# Interface edits in a minibinder against the molybdopterin synthase sulfur carrier subunit

The target was the sulfur carrier subunit of molybdopterin synthase from Betaproteobacteria, and the binder was a 92-residue minibinder.

Target sequence: MRIKVLFFAKLREVFETNQVDISFTGSDNKVSDVLMVLREKGGVWKDELNENKSFRIALNQEMVTKDAMLNEGDEIALFPPVTGG

Starting binder sequence: HEEFEGFSPSELEIIIKLLKEIRKILWSMLVNFEDKLEEIYKEIMKNVSESEKEKVKKIYRKITSRVVEAFLELLDEVDELIEEVEEELENQ

Structure prediction before any mutation:
């Protein structure tokens, strides 16, 4: 399954890109599976996409949770948690 | 959800379509804003001294974070309205 992942705000800077393409063979084909693949990159990927952080997620331009189901060619967008306090 | 009481099923479907188009527009604006601001930021960083780079970076992060948060709030409001209209349509 091939998924496009877009990054916004701080995530663009720390990941040094605005997007990545992910290919994976997951058991449940959920957003959480894609997040796991990204965290496996280690370093800033693991730190910023840690399960304890409340970042926001969109799937095909609709706000969703990590439990959302994926289809081939879907687009995920990730936004950092609110930090502007 | 009182805002949508009194609309016919066909009117509710039109409102959903309008809201989905507004969502597409907001999304396009968010992406375009991020792309343009990043271009400007990179150009500015070429011309600032090392001692000023951290200050410029903090300003950039603050502005992009606030704008992204504003777009996400608008997108949340649009999504909430779509849900309300869909609930009203189901109750018809």
């Amino acid at each position: 399954m091939r998924i496009k992942v877009l990054f916004f705000a701080k995530l663009r800077e720390v990941f040094e890109t605005n997007q990545v393409d992910i290919s994976f063979t997951g058991s449940d084909n959920k957003v959480s599976d894609v997040l796991m693949v990204l965290r496996e990159k280690g370093g800033v990927w693991k730190d910023e996409l840690n399960e304890n952080k409340s970042f926001r997620i969109a799937l095909n331009q609709e706000m969703v949770t990590k439990d959302a189901m994926l289809n081939e060619g879907d687009e995920i967008a990730l936004f950092p948690p609110v930090t502007g306090g | 959800h009182e805002e949508f009481e009194g609309f016919s099923p066909s009117e509710l479907e039109i409102i959903i379509k309008l809201l989905k188009e507004i969502r597409k527009i907001l999304w396009s604006m968010l992406v375009n804003f991020e792309d343009k601001l990043e271009e400007i930021y990179k150009e500015i960083m070429k011309n600032v001294s090392e001692s000023e780079k951290e200050k410029v970076k903090k300003i950039y992060r603050k502005i992009t974070s606030r704008v992204v948060e504003a777009f996400l709030e608008l997108l949340d409001e649009v999504d909430e309205l779509i849900e309300e209209v869909e609930e009203e349509l189901e109750n018809q």

The site on the target combined nonpolar strand residues (F8, A58, A77 and F79) with charged groups on a helix (K10, R12 and E13), a strand (R56) and a loop (E62). The starting binder met it with two helices. The first laid W27, L30 and V31 on the nonpolar surface and paired E34, D35 and E38 with target R12. The second placed V68 and L72 on target F79, with salt bridges from R61 to target E13 and from D76 to target R56.

All structures and binding effects described here were computed, not measured. Each design was made from the baseline, meaning the best design up to that point. Residues below belong to the binder unless marked as the target's.

## Design 1: W to Y at position 27, E to R at 34, E to K at 38, E to S at 69

Bearing these four edits, the binder was predicted to bind the target far less strongly. No reliable bound arrangement emerged. In the baseline, W27 covered the nonpolar patch, while E34 and E38 formed salt bridges with target R12. Reversing both charges probably turned attraction into repulsion, although the other edits may have contributed.

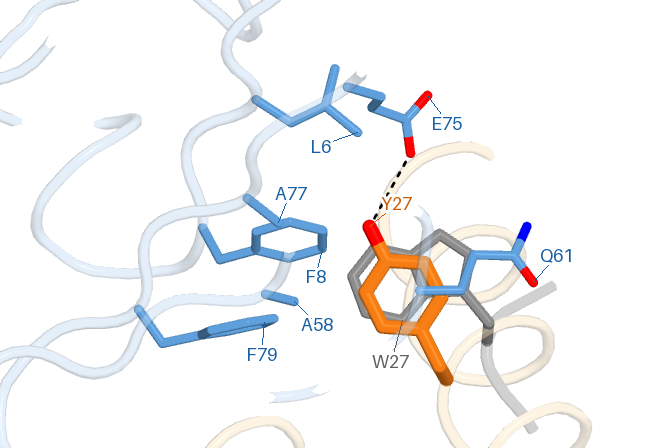
W to Y at position 27 near target F8, A58, Q61 and F79, with the old side chain gray, the new one orange and target residues blue. Here and below, any dashes link polar atoms that lie close in one sampled model; some don't hold up in repeat predictions, and the text doesn't count them.

## Design 2: D to Y at position 35, K to M at 57

Introducing this pair decreased the predicted affinity, and the binder's placement became uncertain. D35 had paired with target R12, and K57 had rested against target E13. Each edit removed a charge complementary to its neighbor on the target, a plausible source of the loss.

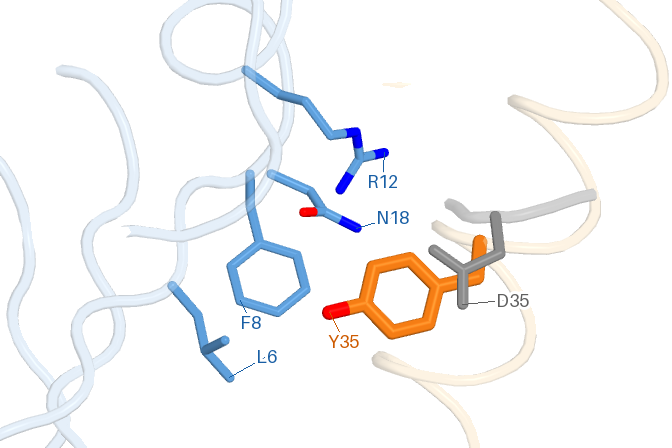
D to Y at position 35, with target F8, R12 and N18.

## Design 3: L to A at position 30, D to V at 79

Grafting these edits onto the baseline loosened its modelled grip. L30 had packed against target F8 and F79, whereas the much shorter alanine only grazed the former. V79 gained contact with target E62, which apparently did not make up for the lost hydrophobic packing.

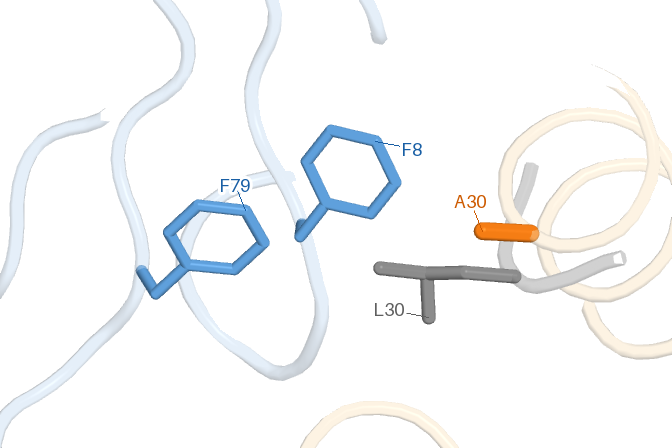
L to A at position 30, with target F8 and F79.

## Design 4: K to D at position 24, D to E at 35, E to L at 69

For this combination, computed binding was much lower, and the complex could not be modelled with confidence. Previously, K24 had brushed target Q61, D35 had paired with target R12, and E69 had lain against target V82. Without dependable new contacts, the cause remained unresolved.

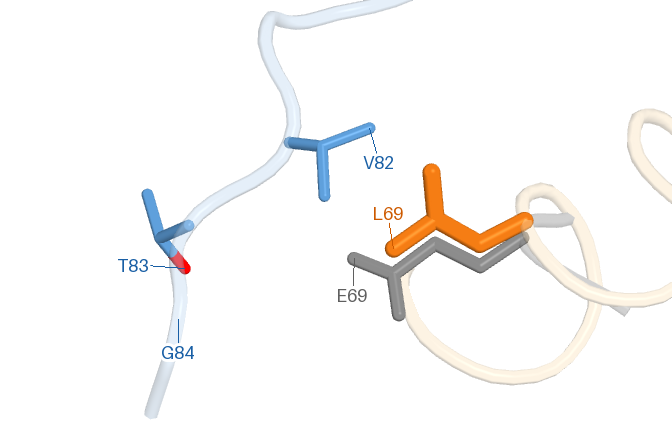
E to L at position 69, with target V82, T83 and G84.

## Design 5: R to F at position 23, E to D at 34, D to A at 35, R to N at 61

With these edits, the binder was expected to bind far less strongly, and it had no well-defined position on the target. The edits removed the charges behind the salt bridges from R23 to target E62, D35 to target R12, and R61 to target E13. That widespread loss of charge pairing was a likely cause.

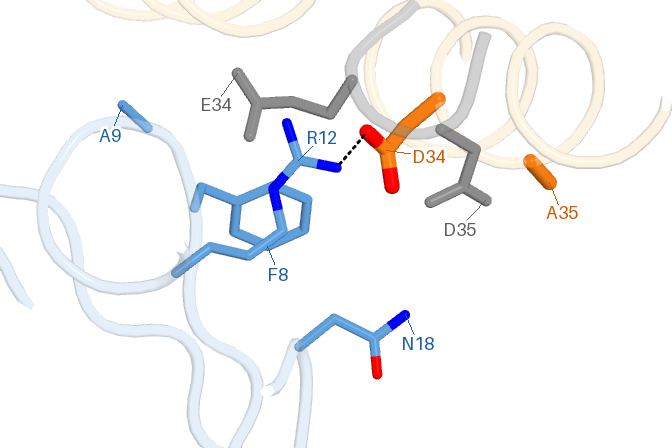
E to D at position 34 and D to A at position 35, with target F8, A9 and R12.

## Design 6: K to S at position 24, E to D at 34

Introducing these two edits greatly increased the predicted affinity, and both were carried forward. Like the glutamate before it, D34 touched target F8, hydrogen-bonded to the backbone of target A9 and paired with target R12. Position 24 stayed marginal to target Q61. Elsewhere, E38 gained packing on target R12 and Y60 on target E13, although R61 approached the like-charged target K10. The shorter acid may have allowed a closer fit, but neither edit was tested alone.

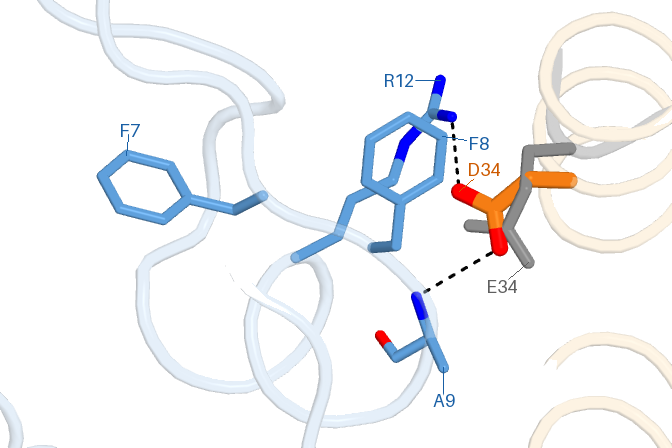
E to D at position 34, with target F7, F8, A9 and R12.

## Design 7: W to F at position 27, K to V at 62, E to A at 69

Adding these edits to the new baseline weakened its predicted hold. F27 stayed on the nonpolar patch but exchanged target A58 for target F8, suggesting that the smaller ring sat differently from tryptophan. A69 still touched target V82, and position 62 made no consistent contact in either form. K57 also lost its packing on target E13.

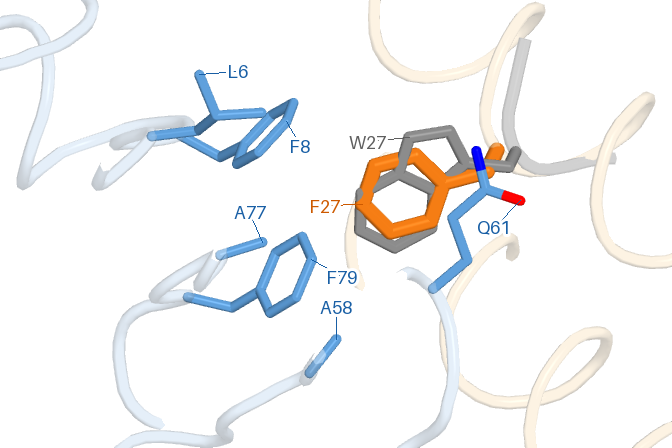
W to F at position 27, with target F8, A58, Q61, A77 and F79.

## Design 8: K to P at position 57, Y to F at 60, R to K at 61, D to N at 79

For this set, modelled binding was much lower. Positions 57 and 60 both lost contact with target E13, and K61 only grazed it where arginine had formed a salt bridge. Proline may also have distorted the second helix. N79 gained a hydrogen bond to the backbone of target Q61, apparently too little to compensate.

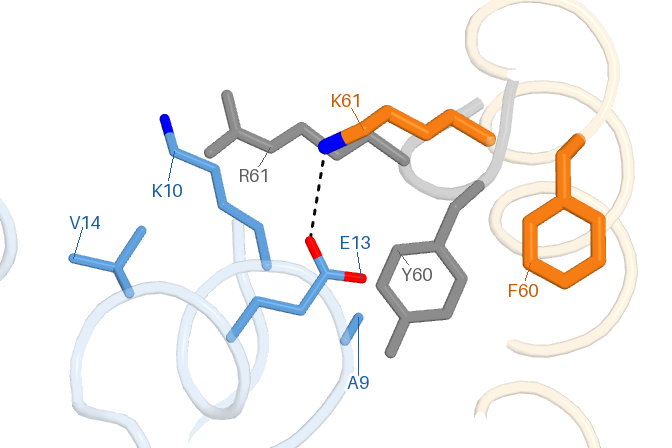
R to K at position 61 and Y to F at position 60, with target K10, E13 and V14.

## Design 9: E to Y at position 38, R to F at 61, D to M at 79, E to R at 83

Bearing these edits, the binder was predicted to bind more strongly, and all four entered the baseline. Y38 packed on target R12 and E13, and F61 on target K10 and E13. M79 settled against target E62 and Y41 against target E13, while R83 had no stable partner. The salt bridges from positions 38 and 61 were lost, but aromatic packing along the charged side chains, with relief of the repulsion near target K10, may have outweighed them.

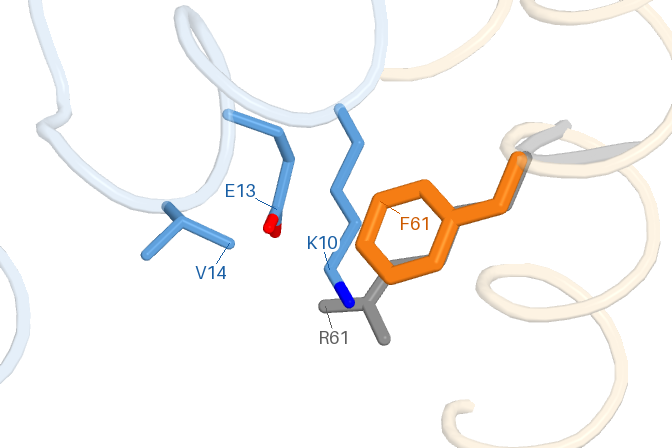
R to F at position 61, with target K10, E13 and V14.

## Design 10: L to M at position 30, K to N at 57

Introducing this pair sharply decreased the computed affinity. M30 reached target F8 and F79 as leucine had, and N57 gave up only a glancing contact with target E13. These direct changes explained little, although Y38 and Y60 also stopped packing on target E13, suggesting a shifted interface.

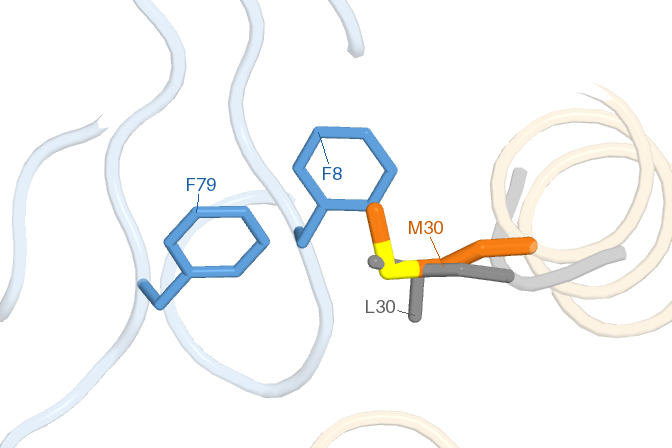
L to M at position 30, with target F8 and F79.

## Design 11: D to M at position 34, Y to F at 38, L to F at 72

Grafting these edits onto the baseline greatly loosened its predicted grip. M34 made a backbone hydrogen bond to target R12 but lost the aspartate's salt bridge and its bond to the target A9 backbone. F38 no longer reached target E13, nor F72 target R56. The nonpolar replacement at position 34 probably removed an anchor, though its share was not isolated.

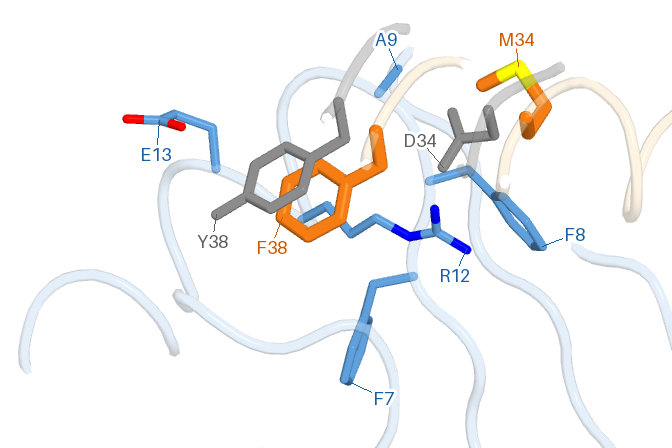
D to M at position 34 and Y to F at position 38, with target F8, A9, R12 and E13.

## Design 12: Y to T at position 38, K to Y at 57, F to D at 61

For these edits, expected binding was lower. T38 only skimmed target R12, and D61 target K10, where the aromatic rings had packed. Y57 gained contact with target E13 as Y60 lost it. The smaller side chains, one of them an acid near target E13, probably suited this helix less well.

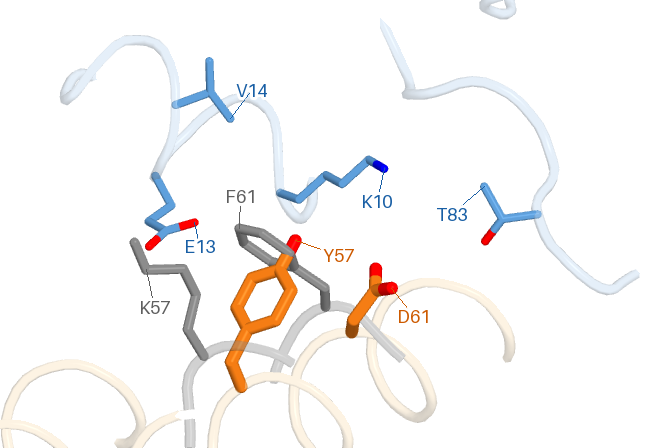
F to D at position 61 and K to Y at position 57, with target K10, E13 and V14.

## Design 13: D to N at position 35, F to I at 61, T to K at 64, M to F at 79

Carrying these edits, the binder was modelled to bind far less strongly. N35 reduced a salt bridge with target R12 to a hydrogen bond, and I61 lost contact with target K10. K64 paired with target E13 but sat near the like-charged target R12, while position 79 stayed on target E62. D34 also lost its bond to the target A9 backbone. Poorer charge matching around the target arginine was one plausible cause.

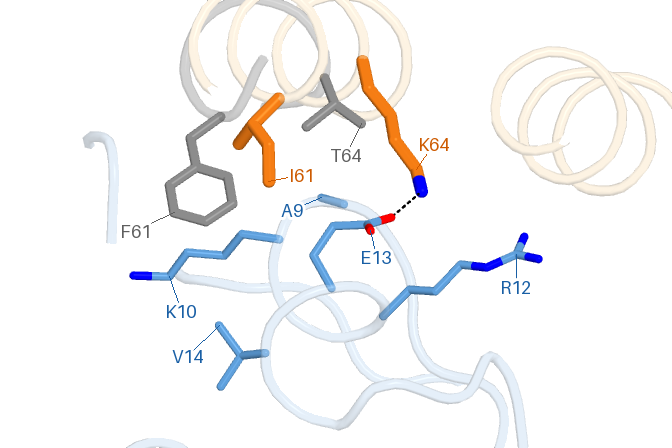
T to K at position 64 and F to I at position 61, with target A9, K10, R12 and E13.

## Design 14: W to Y at position 27, D to Y at 35, S to N at 65, V to A at 68

Introducing this set greatly decreased the predicted affinity. Y27 lost tryptophan's contacts with target A77 and F79, A68 fell short of target F79, and Y35 gave up the salt bridge to target R12. N65 gained a hydrogen bond to the target K10 backbone, which seemingly could not offset those losses.

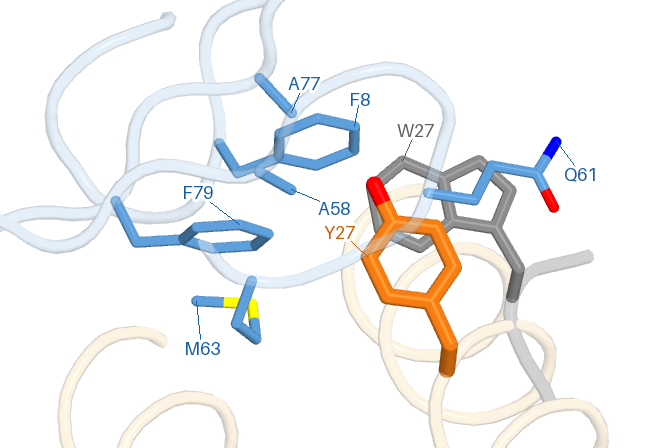
W to Y at position 27, with target A58, Q61, M63, A77 and F79.

## Design 15: Y to F at position 38, Y to R at 41

Placing these edits on the baseline greatly weakened its computed hold. F38 still packed on target R12 and E13, and R41 replaced a hydrogen bond to target E13 with a salt bridge. T64 lost contact with target A9, but the contacts did not account for so large a decline.

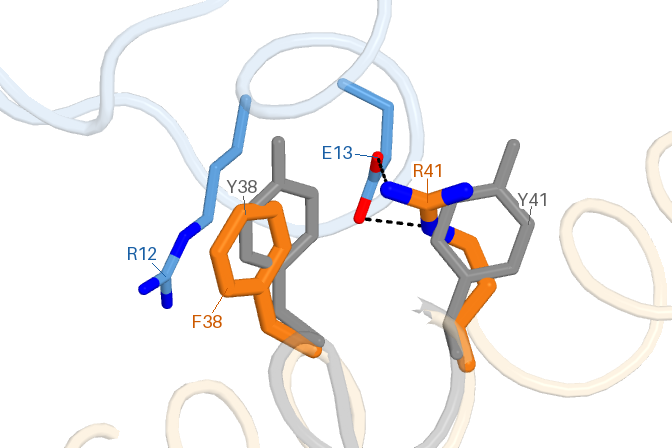
Y to F at position 38 and Y to R at position 41, with target R12 and E13.

## Design 16: S to K at position 24, Y to S at 41, T to V at 64, E to M at 69

For these four edits, predicted binding was much lower. K24, V64 and M69 kept their predecessors' contacts with target Q61, A9 and V82, respectively. The clearest change was at S41, which lost tyrosine's packing and hydrogen bond with target E13. That loss may have mattered, as may the return of lysine at position 24.

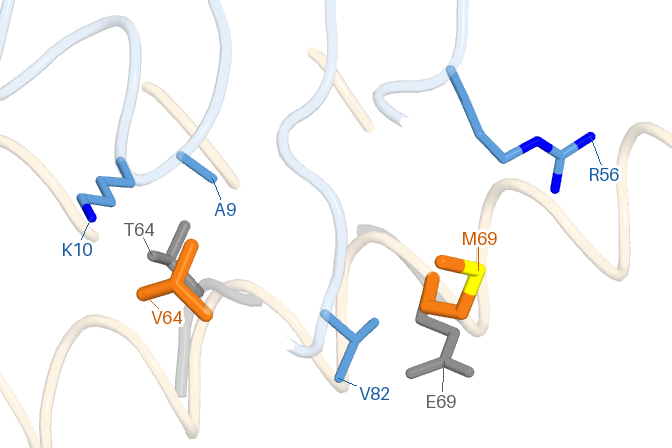
E to M at position 69 and T to V at position 64, with target A9 and V82.

## Design 17: K to R at position 57, T to A at 64, M to T at 79

Bearing these edits, the binder was predicted to bind more strongly, and all three were kept. Where lysine had only brushed target E13, R57 packed against it and formed a salt bridge. A64 and T79 preserved the contacts with target A9 and E62. The arginine's longer reach offered the simplest explanation, though it was not tested separately.

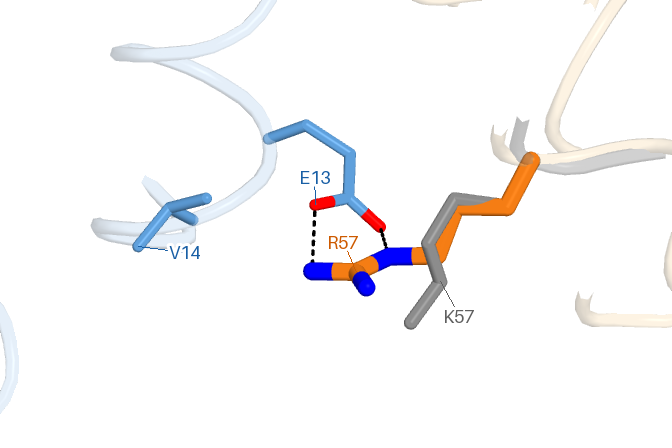
K to R at position 57, with target E13 and V14.

## The resulting binder

Design 17 was the best overall, with far stronger predicted binding than the starting binder. It combined S24, D34, Y38, R57, F61, A64, T79 and R83, the last of which now formed a salt bridge with target E62.

Final binder sequence: HEEFEGFSPSELEIIIKLLKEIRSILWSMLVNFDDKLYEIYKEIMKNVSESEKEKVRKIYFKIASRVVEAFLELLDEVTELIREVEEELENQ

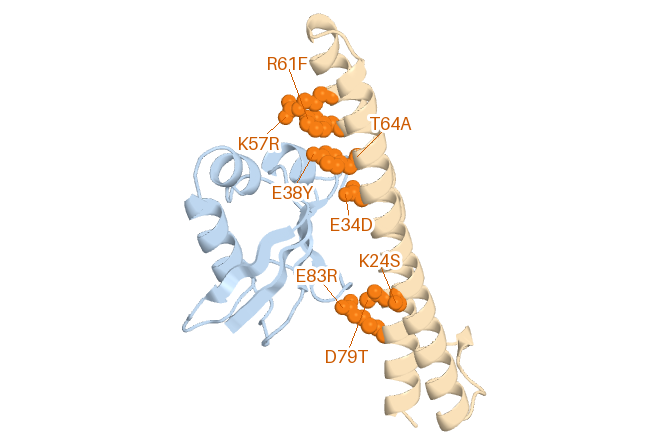
The final complex, with the target pale blue, the binder pale orange and side chains that differ from the start as orange spheres.

## What this target wants from a binder

Because edits always came in groups, preferences at single positions are inferences. Over the nonpolar patch around target F8 and F79, the predictions favored keeping tryptophan at position 27, leucine at 30 and 72, and valine at 68, alongside the unedited V31. Beside target R12, they favored short acids at positions 34 and 35, with D34 also bonding to the target A9 backbone.

Around target K10, R12 and E13, the predictions favored aromatic packing from Y38, Y41, Y60 and F61, supported by a salt bridge from R57 and a small, neutral residue at position 64. E69 against target V82 and T83, D76 against target R56, and T79 and R83 against target E62 completed the interface.

The predictions argued against positive charges near target R12, removing the acids at positions 34 and 35, shrinking the hydrophobic anchors and placing proline in the second helix. Even designs with conservative swaps, such as methionine at position 30 or phenylalanine at 38, fared poorly.